Researcher: An aspartate at the end of a helix, cradled by a binder loop, marks this site on a DUF488 domain-containing protein from Actinomycetes. The binder is a nanobody.

The target sequence is: MKPHSLIGMGYEGVEDIASFLRRVQAYNVSTIVDVRLNPISRKRGFSKTALGNALADAGVAYVHARELGNPKWNRPGFAGPHDELVAARAMYEKAIDSADADARLDEIAATASDGIVALLCFEADEFRCHRYVLLDRLRSGRGMPAGIA

The starting nanobody is: QVQLVESGGGLVQAGGSLRLSCAASGRTFSTLIMGWFRQAPGKEREFVAAIRPGGRTTYYADSVKGRFTISRDNAKNTVYLQMNSLKPEDTAVYYCAAQKDLLRAGDDPENYDYWGQGTQVTVSS

The predicted pose of the binder on its target:
């Protein structure tokens, strides 16, 4: 039996791309799904093209799912007190209430049946990232196995 | 940046078998969905089969289920289509194709980024 799982990964506090790749390989991740709305980073190697190339060199697939991004105006609430976090998650749920987002989620589920998928965004703390909402939605709504990055 | 070369096509009698191969160049084969499509004269290109990078998830057109088997060997950068119980209606040019975006449907030719030149399969009655 092949354990297929869906996990989250953040790169906050990761020193460089090489350290990140070691983490990806340690968890046997076969596919990174980048859920940043704008995949741009001041941290060297973590903007879309550079990250995708580094992952490809390591045999890891990379896909950017802009449809699952968190709008910039909604990001501060994820770092806020509990009531702001709850509101930000609810706003994010509305932001991804679309046919395009649903199609991406269905394909993530299909990909996770073929290998280990990690949803990528910046925050180290998964509870403070919109990826938490995506992981919950995929696990509860599509019956996906739980995983921990 | 990925080149695909099909082989194994030819003439075969109805009821026979044929195995197509598609050799891929480039270091990213193991991260791609690989697919087979076919086109008969005067018809639109149609989906035949697809296989995800891990080799565990496969898709088939209804017209070929139970008769065709797609497989891949990531160490050899090769995808295969085993065609059994061939029928005259299977006569077509068969194309190997590769799709980078794993989060798009694998049975839609518009989602495929790289295409081979095709290999002719002719099934005589």

How do they meet?

Modeller: Every structure and outcome here comes from computation, with nothing measured at the bench. Numbering runs sequentially along each chain, without an antibody scheme. That aspartate is target D114, which hydrogen bonds to the backbone of binder residues 54 to 57 in CDR2. CDR1 rests against target G59, V60 and A61, while CDR3 sets L103 into a largely hydrophobic patch.

Researcher: Binder G54 reaches target D114 through its backbone. What does G54→R do?

Modeller: Predicted binding is improved, and this candidate becomes the incumbent, the design that further swaps build on. The arginine keeps the backbone bond and lies against target S30 and D114. Binder T57 and L102 gain hydrogen bonds to target S113 and T111, respectively. The side chain probably adds contact without disturbing the loop.

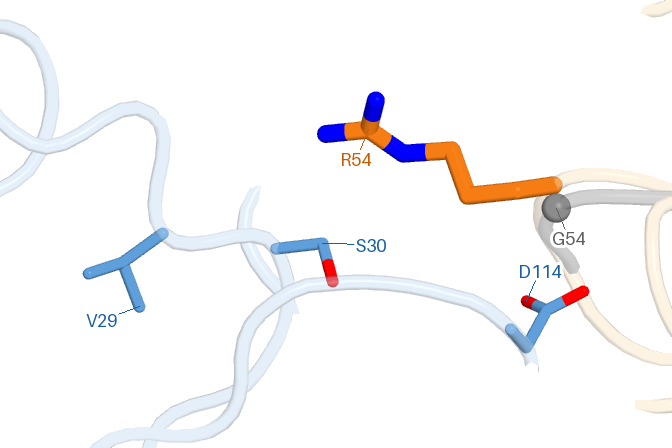
G54→R beside target V29, S30 and D114, with the old side chain gray, the new one orange and target residues blue. Throughout, dashed lines are the polar contacts of just the one model drawn; the text counts only contacts that most of the models share.

Researcher: In CDR3, L102 touches target V63, and its backbone bonds to target T111. How does L102→I fare?

Modeller: It is predicted to destabilize the complex greatly, so leucine stays. Isoleucine touches only target T31, and binder R56 loses its bond to the backbone of target D114. Branching closer to the backbone may fit poorly here despite the similar chemistry.

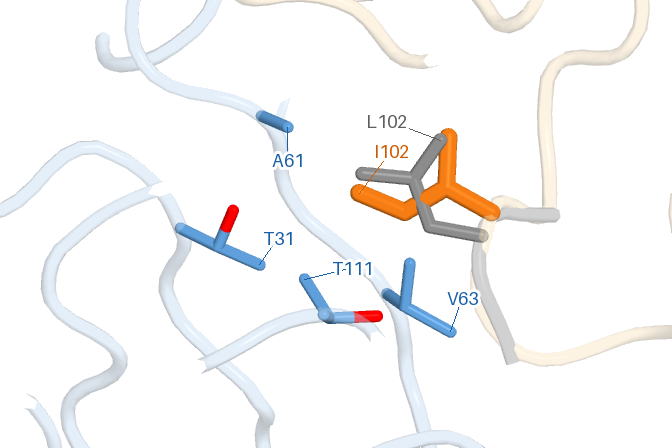
L102→I with target T31, A61, V63 and T111.

Researcher: The binder's own T31, in CDR1, now contacts target G59 and A61. What about T31→S?

Modeller: Predicted binding is reduced, and the incumbent stands. Serine keeps target A61 but loses G59, and the bond from binder R56 to the target backbone disappears here too. Threonine's methyl group probably helps seat the loop.

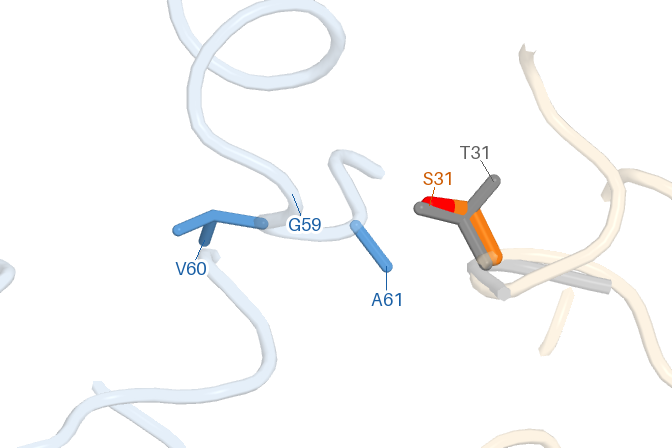
Binder T31→S with target G59, V60 and A61.

Researcher: R52 in CDR2 forms a salt bridge with target E107, hydrogen bonds to T111 and lies along A110, T111 and D114. What follows from R52→E?

Modeller: The candidate is far less likely to bind, by the model, and is dropped. It has no reliable placement from which to read contacts. A plausible cause is repulsion between the new glutamate and target E107 and D114.

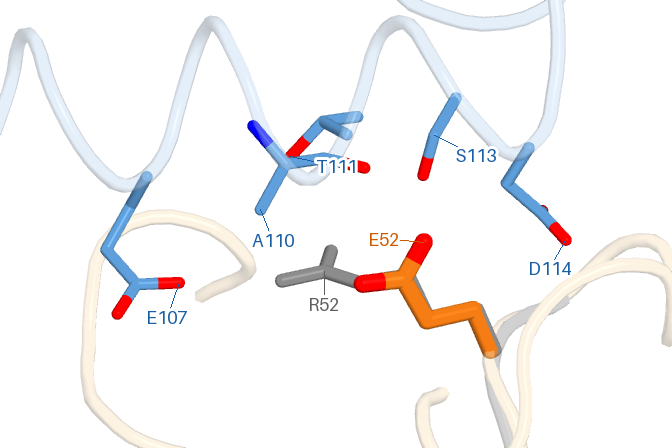
R52→E laid onto the earlier design's pose, with target E107, A110, T111, S113 and D114.

Researcher: Suppose R52→Y comes with D101→Y, replacing both that arginine and the CDR3 aspartate that pairs with target R104?

Modeller: Predicted binding is sharply reduced, so neither swap is kept. The model cannot place this nanobody with confidence. Removing the charges behind both salt bridges may be responsible, but the effects of the tyrosines cannot be separated.

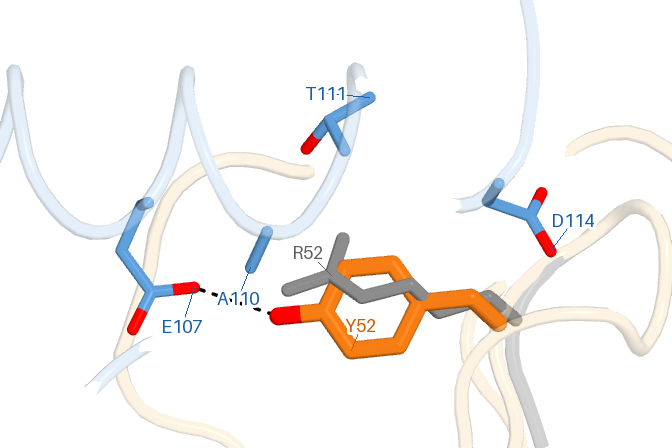
R52→Y with target E107, A110, T111 and D114.

Researcher: Another candidate combines R52→W with A105→H in CDR3. The arginine pairs with target E107, which the alanine only grazes. What happens?

Modeller: Together they are predicted to stabilize the complex, and both join R54 in the incumbent. Tryptophan gives up the salt bridge but still hydrogen bonds to target T111 and rests on T111 and D114. Binder T57 gains bonds to the backbone of target A110 and D114, while the histidine hardly reaches E107. The broad indole ring may settle CDR2, though this pair alone cannot assign the credit.

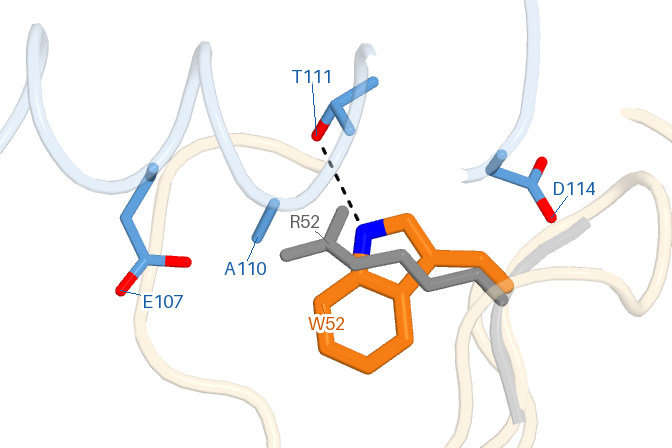
R52→W with target E107, A110, T111 and D114.

Researcher: Binder T31 sits against target G59, V60 and A61, and the backbone of binder G55 bonds to target D114. How about T31→I with G55→K?

Modeller: By the model, binding becomes much less likely, and the incumbent is retained. No dependable arrangement emerges. Isoleucine might crowd CDR1, or lysine might strain a turn that relies on glycine's flexibility. Either or both could be at fault.

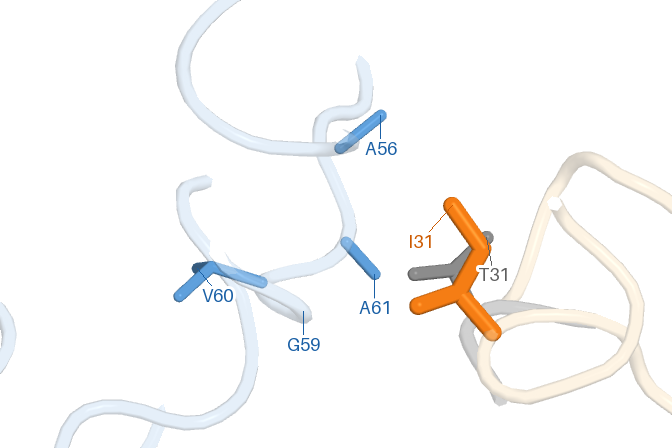
Binder T31→I with target A56, G59, V60 and A61.

Researcher: Take the same threonine, along with binder D101 and its salt bridge to target R104. What do T31→P and D101→S give?

Modeller: A large reduction in predicted binding, so both are discarded. Proline contacts only target A61, and serine merely brushes target V63, with the salt bridge gone. Binder L102 loses its contact with V63 and its bond to T111, and binder T57 its bond to A110, although binder L103 now reaches T111. The loops appear to shift, for which neither swap can be singled out.

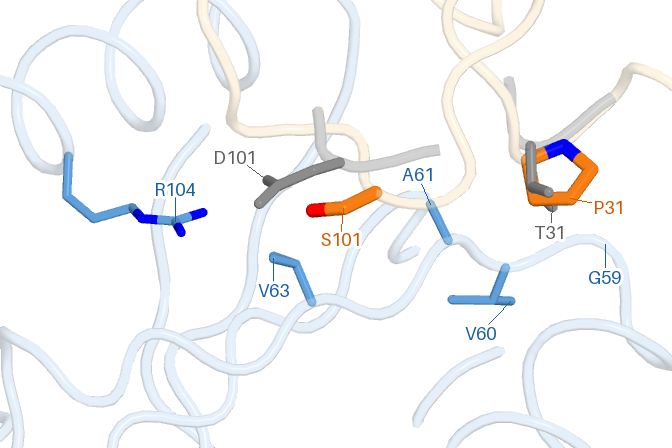
Binder T31→P and D101→S with target G59, V60, A61, V63 and R104.

Researcher: Binder W52 covers target T111 and D114 and hydrogen bonds to T111. What is the prediction for W52→N?

Modeller: The swap is predicted to destabilize the complex severely, and tryptophan remains. The binding geometry is left uncertain. Asparagine can form hydrogen bonds, but it is probably too short to cover the same surface.

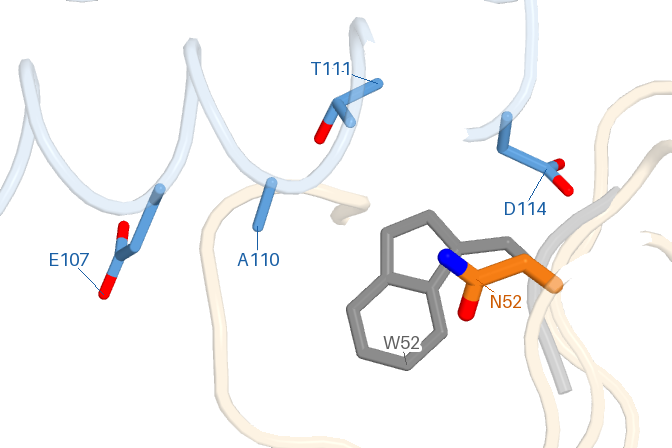
W52→N with target E107, A110, T111 and D114.

Researcher: Y59 in CDR2 makes only glancing contact with target A110. And Y59→R?

Modeller: This candidate is more likely to bind, by the model, and takes over as the incumbent. The arginine forms a salt bridge with target E107, whose earlier partner was binder R52. A close approach between binder R104 and target R104, both positive, also disappears. The gain plausibly comes from better charge pairing at a previously underused position.

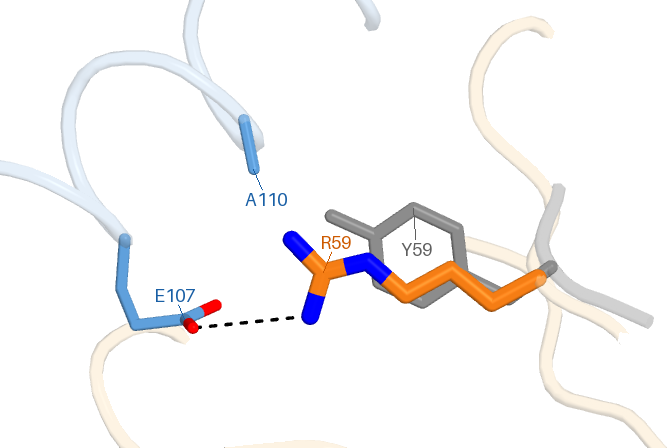
Y59→R with target E107 and A110.

Researcher: With R59 in place, binder W52 still lies on target T111 and D114. What does W52→G do?

Modeller: Predicted binding is greatly reduced, leaving the incumbent as it is. The model finds no convincing way to dock the candidate. Glycine removes the whole side chain, which likely leaves a gap and loosens the loop.

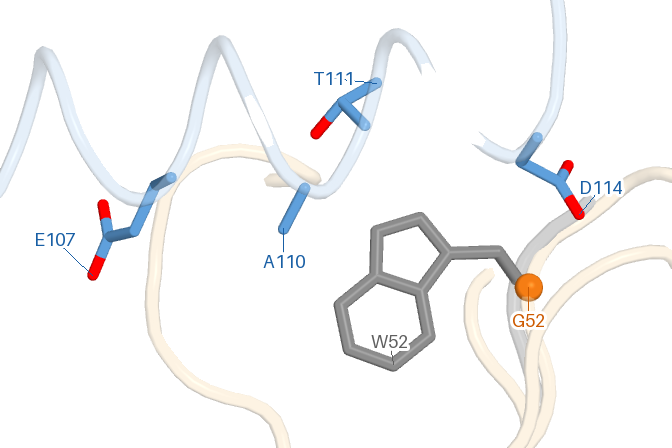
W52→G with target E107, A110, T111 and D114.

Researcher: L103 in CDR3 nestles among target V33, V63, R104, E107 and I108, with a backbone bond to that R104. How does L103→R turn out?

Modeller: Binding is far less likely, by the model, so leucine is kept. The resulting contacts are too uncertain to describe. Burying a charge among valines and an isoleucine, beside a target arginine, is probably costly.

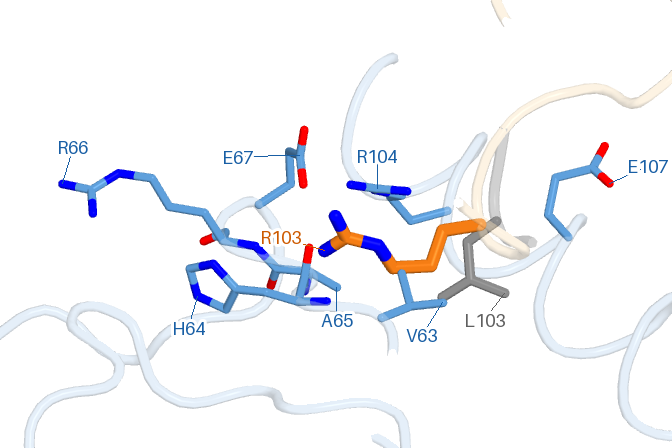
L103→R laid onto the earlier design's pose, with target V63, H64, A65, R66, E67, R104 and E107.

Researcher: What if W52→R returns the original residue to the tryptophan's place on target T111 and D114?

Modeller: Predicted binding is reduced, and W52 stays. Arginine recovers its old contacts, including the salt bridge with target E107. However, binder T57 loses its bond to target A110 and its packing against D114, and binder L102 no longer packs against target T111. This single swap shows that the model prefers tryptophan in the present background. The ring may support neighbouring contacts, while another partner for E107 may add little alongside binder R59.

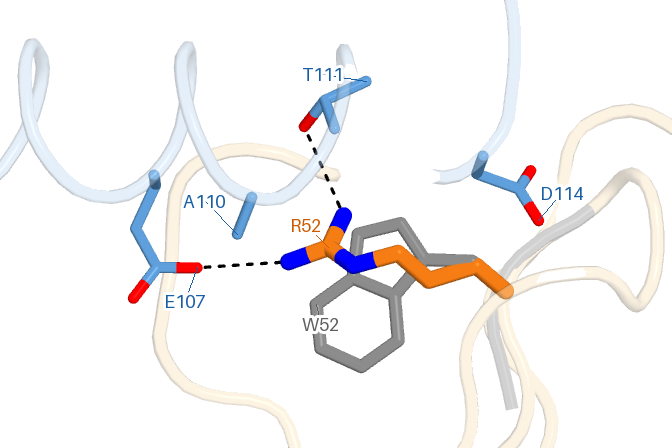
W52→R with target E107, A110, T111 and D114.

Researcher: Binder T31 still meets target G59, V60 and A61. What comes of T31→H?

Modeller: It is predicted to destabilize the complex and is not carried forward. Histidine keeps those contacts, reaches target A56 and hydrogen bonds to the backbone of G59, so its own contacts do not explain the result. The cost may lie elsewhere: binder L102 loses target A61, and binder R104 again approaches target R104.

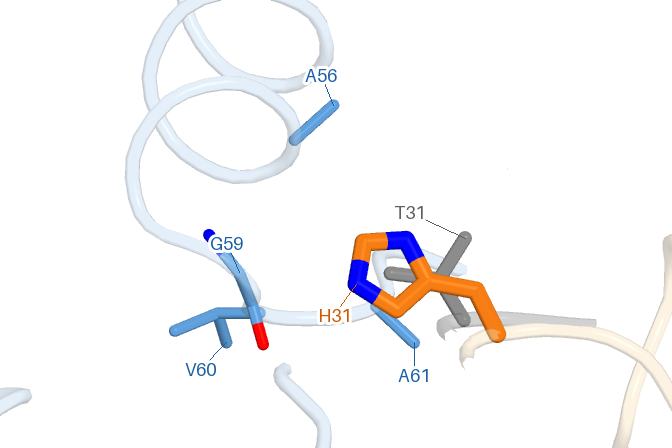
Binder T31→H with target A56, G59, V60 and A61.

Researcher: Binder L102 now touches target T31, A61, V63 and T111, with its backbone bonded to T111. What about L102→A?

Modeller: The candidate is less likely to bind, by the model, and the incumbent holds. Alanine only skims target V63 and R104. Binder L103 picks up target T31 and T111 but stops packing against target R104. The salt bridges from binder R59 and D101 are lost, and the R104 residues of the two chains draw close. Leucine's bulk seems to keep CDR3 in position.

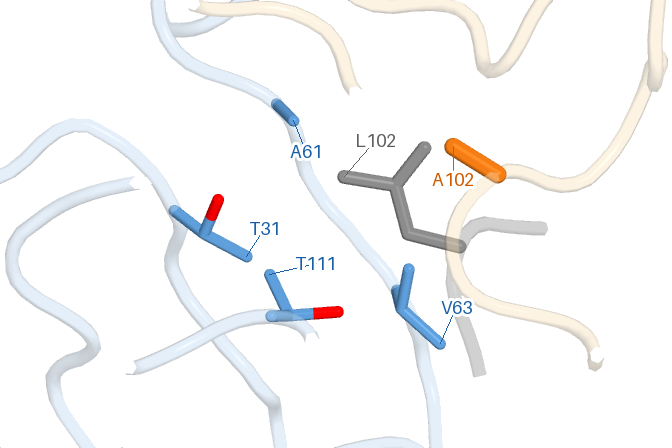
L102→A with target T31, A61, V63 and T111.

Researcher: Which design is best overall?

Modeller: The incumbent carrying R52→W, G54→R, Y59→R and A105→H. Its predicted binding is greatly improved over the start, and its interface is modelled with confidence.

Its sequence is: QVQLVESGGGLVQAGGSLRLSCAASGRTFSTLIMGWFRQAPGKEREFVAAIWPRGRTTRYADSVKGRFTISRDNAKNTVYLQMNSLKPEDTAVYYCAAQKDLLRHGDDPENYDYWGQGTQVTVSS

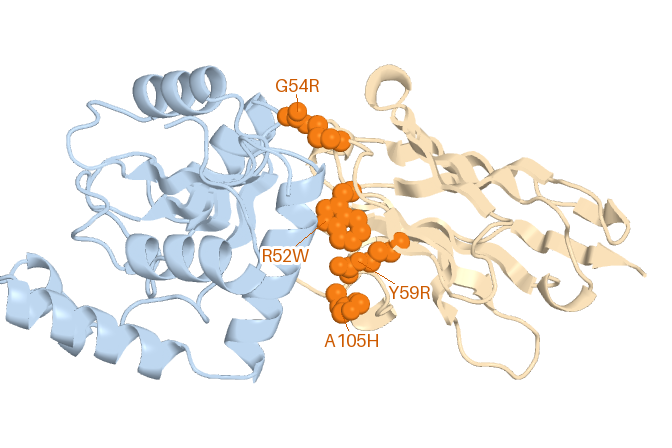
The whole final complex, with the target pale blue, the binder pale orange and side chains that differ from the start as orange spheres.

Researcher: What does this target want from a binder?

Modeller: The predictions favor a CDR2 whose backbone wraps target D114, with arginine at binder position 54 adding contact. Position 52 suits a large side chain that covers target T111 and hydrogen bonds to it, with tryptophan ahead of arginine once binder R59 pairs with target E107. In CDR3, they favor leucines at 102 and 103 against the hydrophobic patch, and in CDR1, threonine at 31. Binder D101 complements target R104, although its contribution, like those of binder G55 and H105, is never isolated.

The predictions disfavor small or acidic residues at binder position 52, arginine at 103, isoleucine or alanine at 102, and serine or histidine at 31. They also suggest judging a swap by the whole interface, since a side chain can gain a hydrogen bond or salt bridge while its neighbours lose contact.